Substitutions in a nanobody directed at the LexA repressor

The surface covered by the nanobody centered on a helix of the LexA repressor from Eubacteriales and extended onto neighboring strands and a loop. It combined aliphatic side chains with histidine, tyrosine and several other polar residues.

Target sequence: MVGPVFNHVCLSNQDLLNAIKNYTERHGYSPTIRELSKITGAGVGTVHKHLNELLYGGYVKVEQPRRRALRVVKDYD

Starting nanobody sequence: QLQLVESGGGLVQAGGSMRLSCAASRNIGNILVGWHRQAPGKQRELVAKIYGDRTDYADSVKGRFTISRDNTKNTVYLQMNSLKVEDTAVYYCAAFDSSTIYLYWGQGTQVTVSS

Co-folded model of the target and the binder:
């Protein structure tokens, strides 16, 4: 018997990227950290870690000075 | 708020070396920091970045530039060796604050490489 999916929740960089992309597509603006935490079920610290990884890897950029400035610029293969 | 102050720029002969410093107003140990440069008439470009133990470089500077961090001084360095005239630019450091999803920039330091 397979237990609930959430007790095996591993937020990947790709999962966070997809959450950002889907949110932005749906709303026309990017999510906050708190919104991402709610969407993914991951703690804020985990979201911060993956966001830094995505920015380091060049998958997102920050388009300042705009509010909600996070933009997806590259997908995982 | 995160404040960044660059220093160490100036005039240097081609083939020479120079070290830039980026002093942060608070701890940057788990923050993505990058050095960017902007030459006259060109767009600002990423030169080097550091996050944790990981570093990466633009192809144009690989093997010549080294990014490093001293957490006891909240400072990131860019060691630039074998400098070329085309390295002439204003160099900026930038640090990403994930809590506000905001990229903070210093005011820049001029590097001029003469032949």
């Amino acid at each position: 018997m397979v237990g609930p999916v959430f007790n095996h929740v591993c937020l990947s960089n790709q999962d966070l990227l997809n959450a950002i992309k889907n949110y932005t597509e749906r709303h026309g603006y990017s999510p906050t950290i708190r919104e991402l935490s709610k969407i993914t079920g991951a703690g804020v610290g985990t979201v911060h870690k993956h966001l830094n990884e995505l920015l380091y890897g060049g998958y997102v950029k920050v388009e300042q000075p705009r509010r909600r400035a996070l933009r997806v610029v590259k997908d995982y293969d | 708020q995160l404040q960044l102050v660059e220093s160490g720029g100036g005039l240097v002969q081609a083939g020479g070396s120079m070290r830039l410093s980026c002093a942060a107003s608070r701890n940057i140990g788990n923050i993505l920091v990058g050095w960017h440069r902007q030459a006259p008439g060109k767009q600002r470009e990423l030169v080097a970045k550091i996050y944790g133990d990981r570093t990466d470089y633009a192809d144009s500077v690989k093997g010549r530039f080294t990014i490093s961090r001293d957490n006891t001084k909240n400072t990131v360095y860019l060691q630039m060796n074998s400098l070329k005239v085309e390295d002439t630019a204003v160099y900026y450091c930038a640090a990403f604050d994930s809590s506000t999803i905001y990229l903070y920039w210093g005011q820049g330091t001029q590097v001029t490489v003469s032949s």

All structures were predicted, and all changes in binding were a computational model's assessment of those interfaces rather than measurements. Residues were numbered sequentially along each chain, not by an antibody scheme.

In the starting model, binder Leu32 in CDR1 and Lys49, Tyr51, Arg54 and Thr55 in CDR2 gathered around target Tyr56. In CDR3, Phe96 lay against target Leu51, Asn52, Leu55 and Val62, and Ile101 against target Thr32, Ile33, Leu51 and Leu70. Each design was made from the current lead, initially this starting sequence, and compared with it.

The first design changed binder Ser98 to Leu in CDR3, where the serine rested against target His48 and formed a hydrogen bond with it. Predicted affinity fell sharply, and the starting sequence remained the current lead. The variant could not be placed reliably on the target, so its contacts were unknown. Leucine removed the hydroxyl and added branched bulk, either of which might have been responsible.

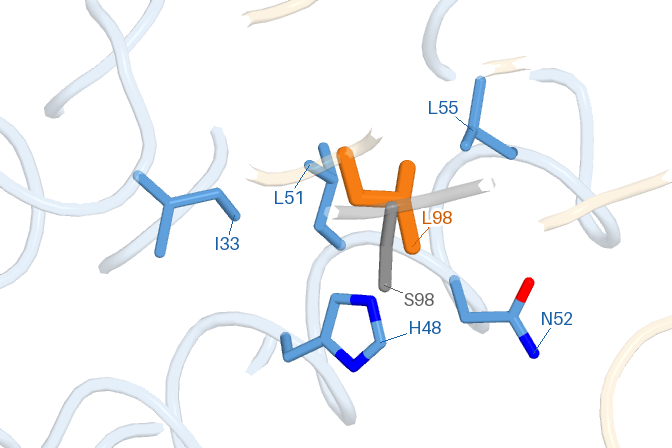
Binder Ser98 to Leu, with the old side chain in gray, the new one in orange, and target Ile33, His48, Leu51, Asn52 and Leu55 in blue. Each close-up shows one of several predicted models, with close polar atoms joined by dashes; the text counts only contacts that most of the models share.

The same partner of target His48 was next changed from Ser98 to Phe. This design was predicted to bind far more weakly and was set aside. It too lacked a dependable model of the complex, although a rigid aromatic ring plausibly needed more room than the target helix allowed.

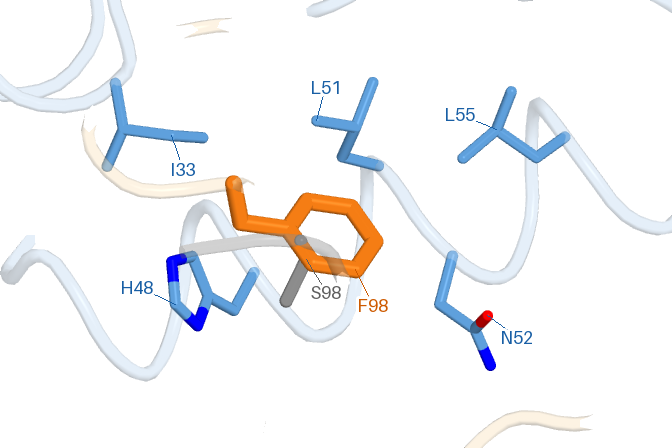
Binder Ser98 to Phe, shown with target Ile33, His48, Leu51, Asn52 and Leu55.

Binder Ser98 to Ala removed the hydroxyl from the residue that was hydrogen bonded to target His48. Predicted affinity rose, and this design became the current lead. Alanine stayed in contact with His48 without the hydrogen bond. That bond therefore appeared dispensable, which made size the likelier problem with leucine and phenylalanine. A methyl group may have fitted the space while avoiding the cost of stripping water from a hydroxyl.

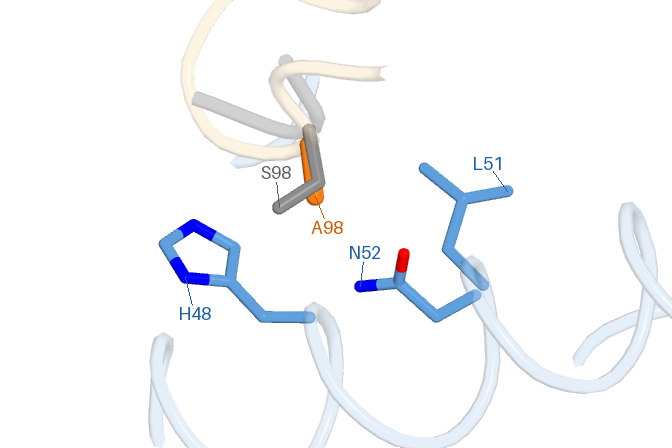
Binder Ser98 to Ala beside target His48, Leu51 and Asn52.

With Ala98 in place, the next substitution was Leu103 to Arg in CDR3, where the leucine engaged target Gln64 only through a backbone hydrogen bond. The change was predicted to be harmful and was not kept. Arginine preserved the backbone bond, and binder Ile101 gained a contact with target Val62, so the contacts did not explain the decline. A charge may have been poorly suited to the nonpolar surface nearby.

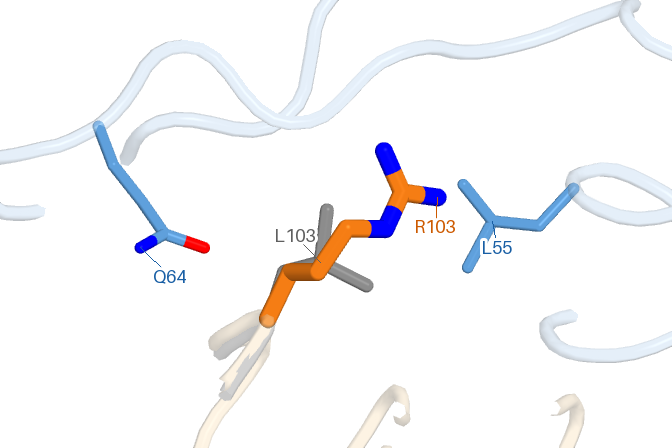
Binder Leu103 to Arg, shown with target Leu55 and Gln64.

Binder Ala98 to Tyr replaced the methyl group lying against target His48 with a phenolic side chain. A large fall in predicted affinity followed, and alanine was retained. No trustworthy bound arrangement emerged. Together with the leucine and phenylalanine results, this suggested a tight limit on size that a polar tip on the ring could not relieve.

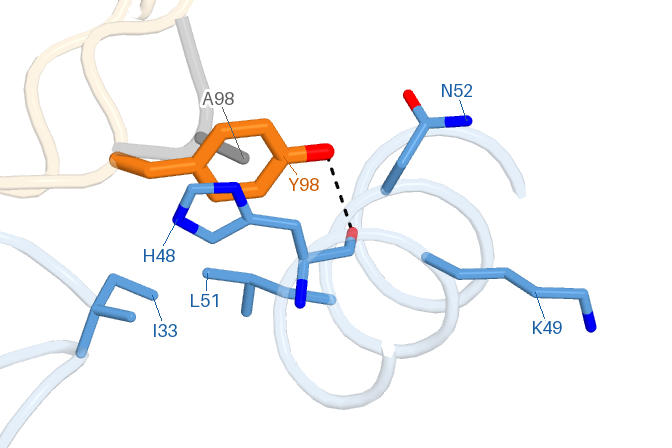
Binder Ala98 to Tyr, shown with target Ile33, His48, Lys49, Leu51 and Asn52.

Another design changed binder Leu103 to Trp, again at the residue whose backbone bonded to target Gln64. It was predicted to bind more tightly and became the current lead, carrying Ala98 and Trp103. Tryptophan kept the backbone bond and added packing against target Val62 and Gln64, while binder Ile101 also reached Val62. Because that Ile101 contact had appeared with arginine too, the gain more likely came from the broad indole ring covering surface that leucine had left open.

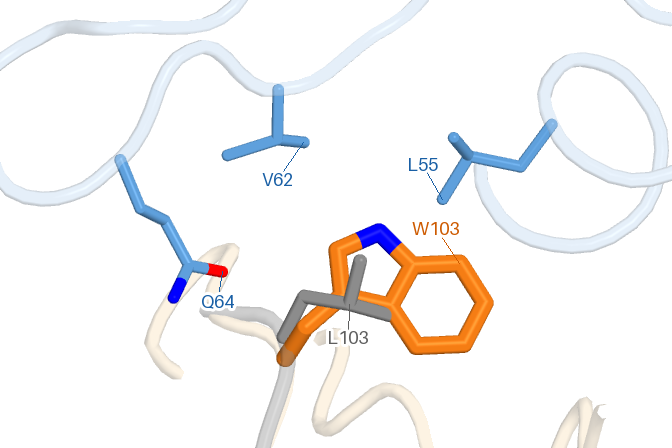
Binder Leu103 to Trp beside target Leu55, Val62 and Gln64.

Binder Asp97 to Glu lengthened an acidic CDR3 residue that had no persistent contact with the target. Predicted affinity was essentially unchanged, and the current lead kept aspartate. Glutamate found no lasting partner either, which probably explained why the extra methylene group mattered little.

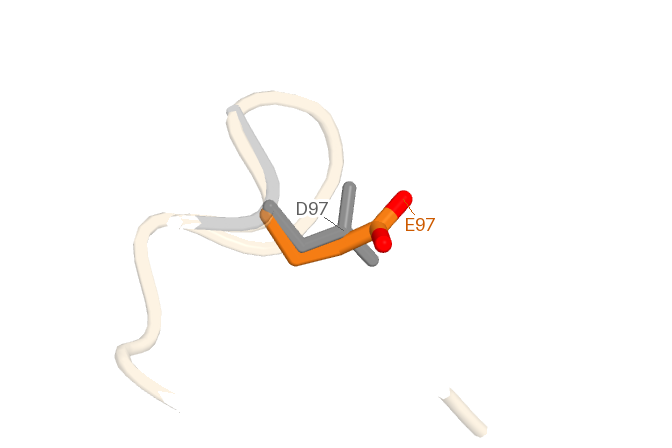
Binder Asp97 to Glu, with no target residue near enough to be drawn.

In CDR3, Tyr102 to Glu put a carboxylate in place of an aromatic residue that leaned on target Gln64. The substitution was predicted to be very harmful and was dropped. Glutamate did not hold a contact with the target, and its neighbors loosened as well: binder Ile101 lost target Val62, and binder Trp103 no longer packed against Gln64. Position 102 may thus have helped to seat this stretch of the loop.

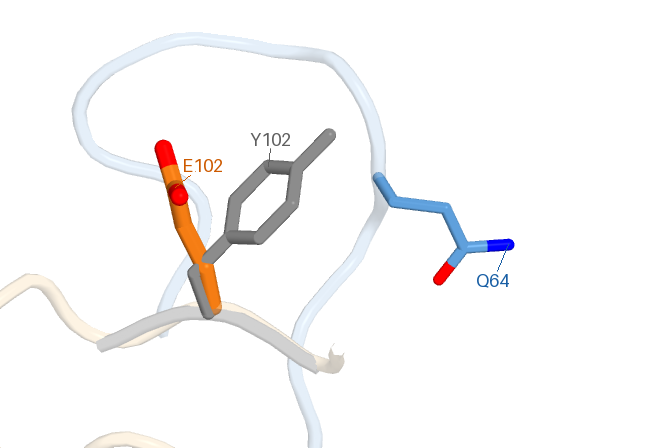
Binder Tyr102 to Glu, shown with target Gln64.

The substitution Ile31 to Met altered a CDR1 residue that did not consistently touch the target. It was predicted to be harmless but offered no advantage, so the current lead stood. Methionine also stayed off the target. Packing of binder Ile101 against target Thr32 and of binder Trp103 against target Gln64 disappeared, suggesting that neither contact was essential.

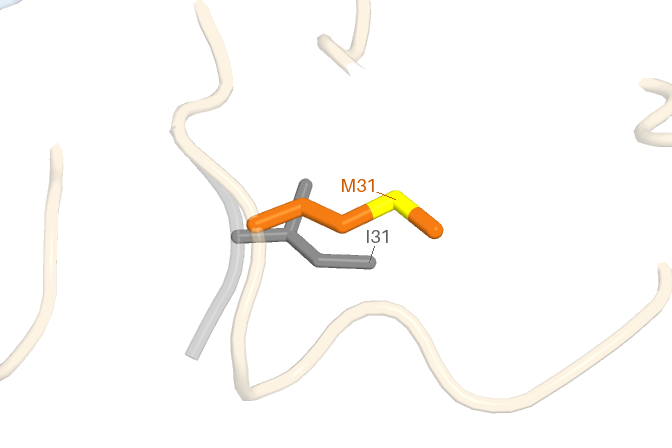
Binder Ile31 to Met, with no target residue close enough to show.

One design combined binder Asp56 to Arg in CDR2 with Tyr102 to Leu in CDR3. The aspartate had only grazed target Tyr56, whereas binder Tyr102 lay against target Gln64. Predicted affinity fell, and neither substitution was carried forward. Arg56 remained marginal and Leu102 still met Gln64, but binder Phe96 and Ile101 both lost target Val62, and binder Trp103 lost its packing against Gln64. Looser CDR3 packing was a plausible cause, although it could not be assigned to either substitution alone.

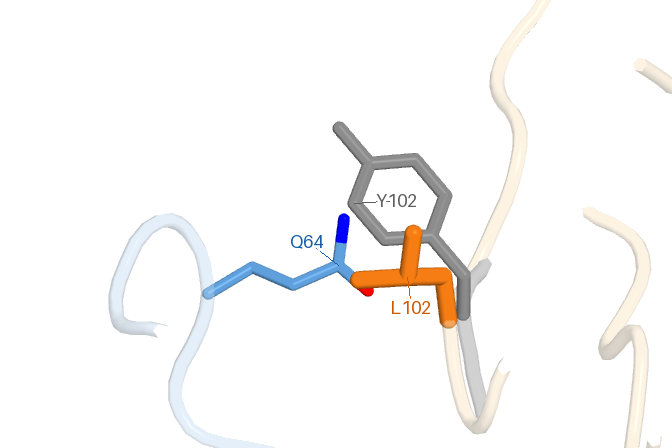
Binder Tyr102 to Leu, one of the paired substitutions, beside target Gln64.

Binder Arg54 to Tyr changed a CDR2 residue that formed a salt bridge with target Glu53 and lay against target Tyr56. The variant was predicted to bind much more weakly, and arginine stayed. Its position on the target was too uncertain for contacts to be read. Tyrosine could not supply a positive charge, so loss of the pairing with Glu53 was a likely reason, though a poor fit of the ring was also possible.

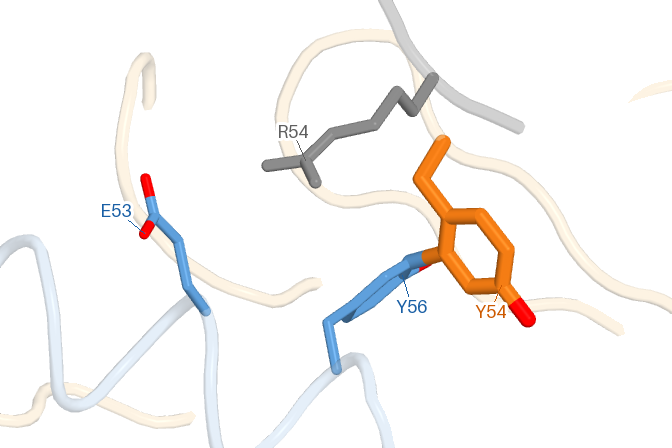
Binder Arg54 to Tyr, shown with target Glu53 and Tyr56.

Binder Tyr102 to Arg exchanged the ring resting on target Gln64 for a long, basic side chain. Predicted affinity held about level, and tyrosine was retained. Arginine maintained the contact with Gln64, although binder Trp103 ceased to pack against that residue. An aromatic ring was apparently unnecessary here. The contrast with glutamate may have reflected the preserved contact or the sign of the charge, since a run of arginines closely followed Gln64 in the target sequence.

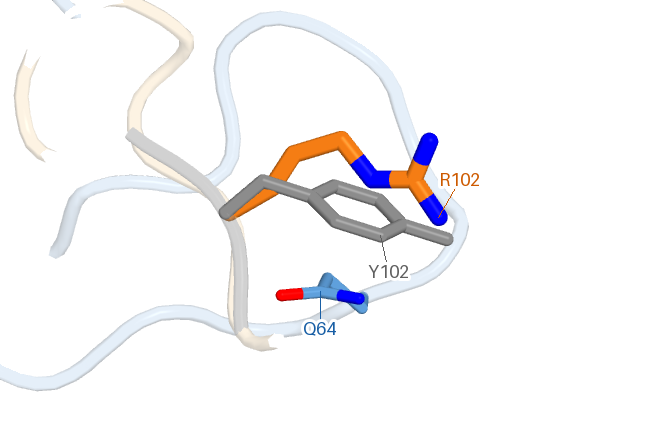
Binder Tyr102 to Arg next to target Gln64.

In CDR2, Thr55 to Ala trimmed a residue that was hydrogen bonded through its backbone to target Tyr56. The change was predicted to be harmless, with no gain, and was not adopted. Alanine made the same bond, consistent with an interaction that depended on the main chain and asked little of the threonine side chain.

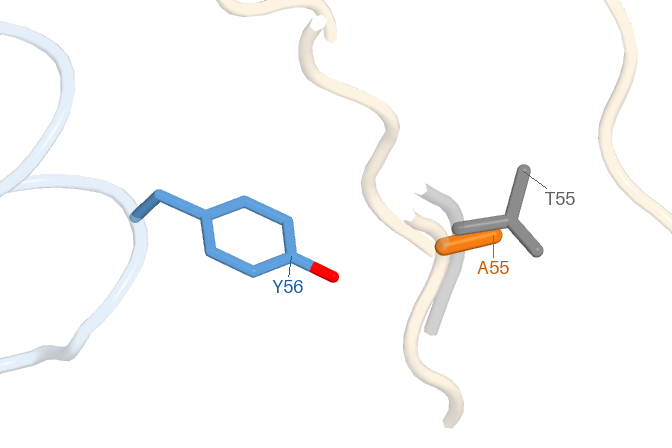
Binder Thr55 to Ala, shown with target Tyr56.

Binder Trp103 to Glu replaced the indole that covered target Val62 and Gln64 with a smaller, acidic group. Predicted affinity fell steeply, leaving the current lead in place. The backbone bond to Gln64 survived, but the side-chain packing vanished, as did the contact between binder Ile101 and Val62. As with arginine at this position, a charged group seemed a poor match for a partly hydrophobic patch.

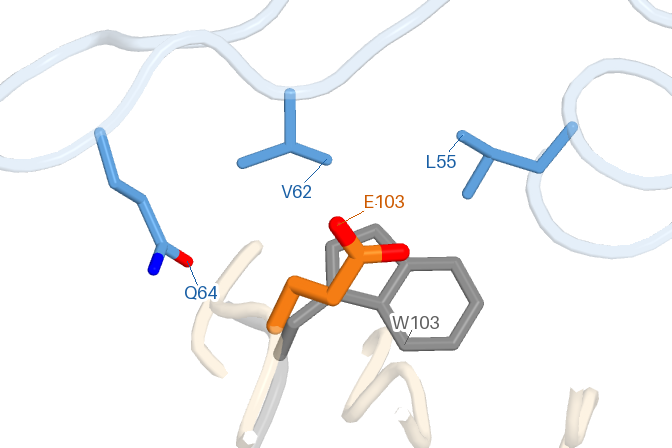
Binder Trp103 to Glu beside target Leu55, Val62 and Gln64.

A further design paired Ile31 to Met in CDR1 with Thr100 to Arg in CDR3. Neither original residue was in sustained contact with the target. The pair was predicted to be helpful, and both substitutions entered the current lead. Neither new side chain engaged the target steadily, and binder Trp103 lost its packing against target Gln64, so the contacts did not account for the gain. Because Met31 alone had made little difference, the comparison pointed to Arg100, acting either independently or together with Met31.

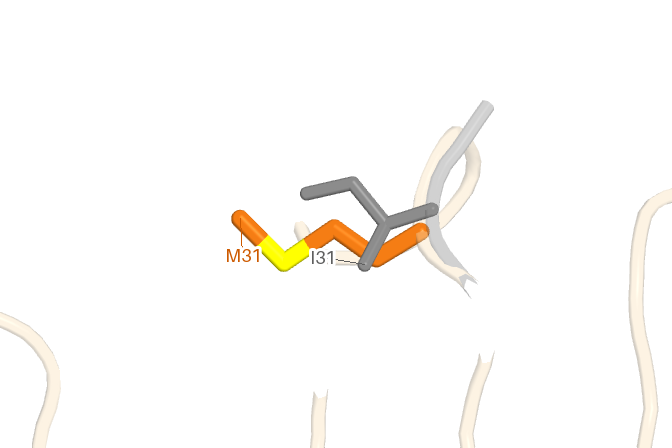
Binder Ile31 to Met, one of the paired substitutions, with no target residue within drawing range.

On this background, binder Trp103 to Thr shortened a residue that now lay against target Leu55 and Val62 and still bonded through its backbone to target Gln64. The design was predicted to bind far more weakly, and tryptophan was kept. Threonine retained only the backbone bond, and a contact gained between binder Phe96 and target Asn52 evidently did not compensate. Since threonine was uncharged, the result suggested that losing the large nonpolar surface was costly in itself.

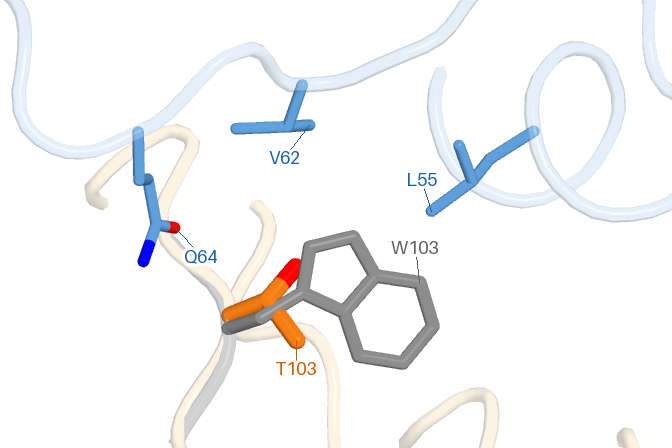
Binder Trp103 to Thr, shown with target Leu55, Val62 and Gln64.

The best design overall carried Ile31 to Met, Ser98 to Ala, Thr100 to Arg and Leu103 to Trp. It was predicted to bind far more tightly than the starting nanobody, and its interface was modelled with confidence.

Final nanobody sequence: QLQLVESGGGLVQAGGSMRLSCAASRNIGNMLVGWHRQAPGKQRELVAKIYGDRTDYADSVKGRFTISRDNTKNTVYLQMNSLKVEDTAVYYCAAFDASRIYWYWGQGTQVTVSS

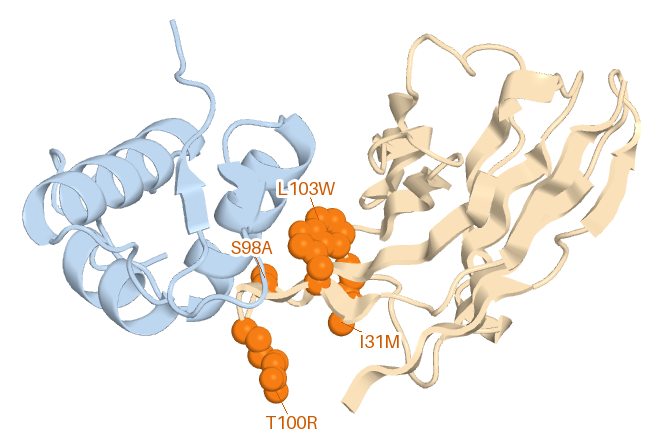
The whole final complex, with the target in pale blue, the binder in pale orange, and the side chains that differ from the start as orange spheres.

Taken together, the predictions favored a binder that held two adjoining regions of the target. Around target Tyr56, binder Leu32, Lys49, Tyr51 and Arg54 supplied packing, with hydrogen bonds from Lys49 and the backbone of position 55, where threonine and alanine served about equally. Arginine was strongly preferred to tyrosine at position 54, opposite target Glu53. On the hydrophobic surface formed by target Ile33, Leu51, Leu55, Val62 and Leu70, binder Phe96, Ile101 and Trp103 carried the interface. The roles of binder positions 32, 49, 51, 96 and 101 rested on modelled contacts alone, as none was varied.

Within CDR3, the predictions favored a very small nonpolar residue at position 98 against target His48, a large aromatic residue at 103, and a side chain at 102 that stayed against target Gln64, such as tyrosine or arginine. Arg100 together with Met31 in CDR1 was also favored, for reasons that remained unclear. The changes to avoid, according to the predictions, were bulk at 98, an acidic residue at 102, charged or small polar residues at 103, and loss of the salt-bridging arginine at 54.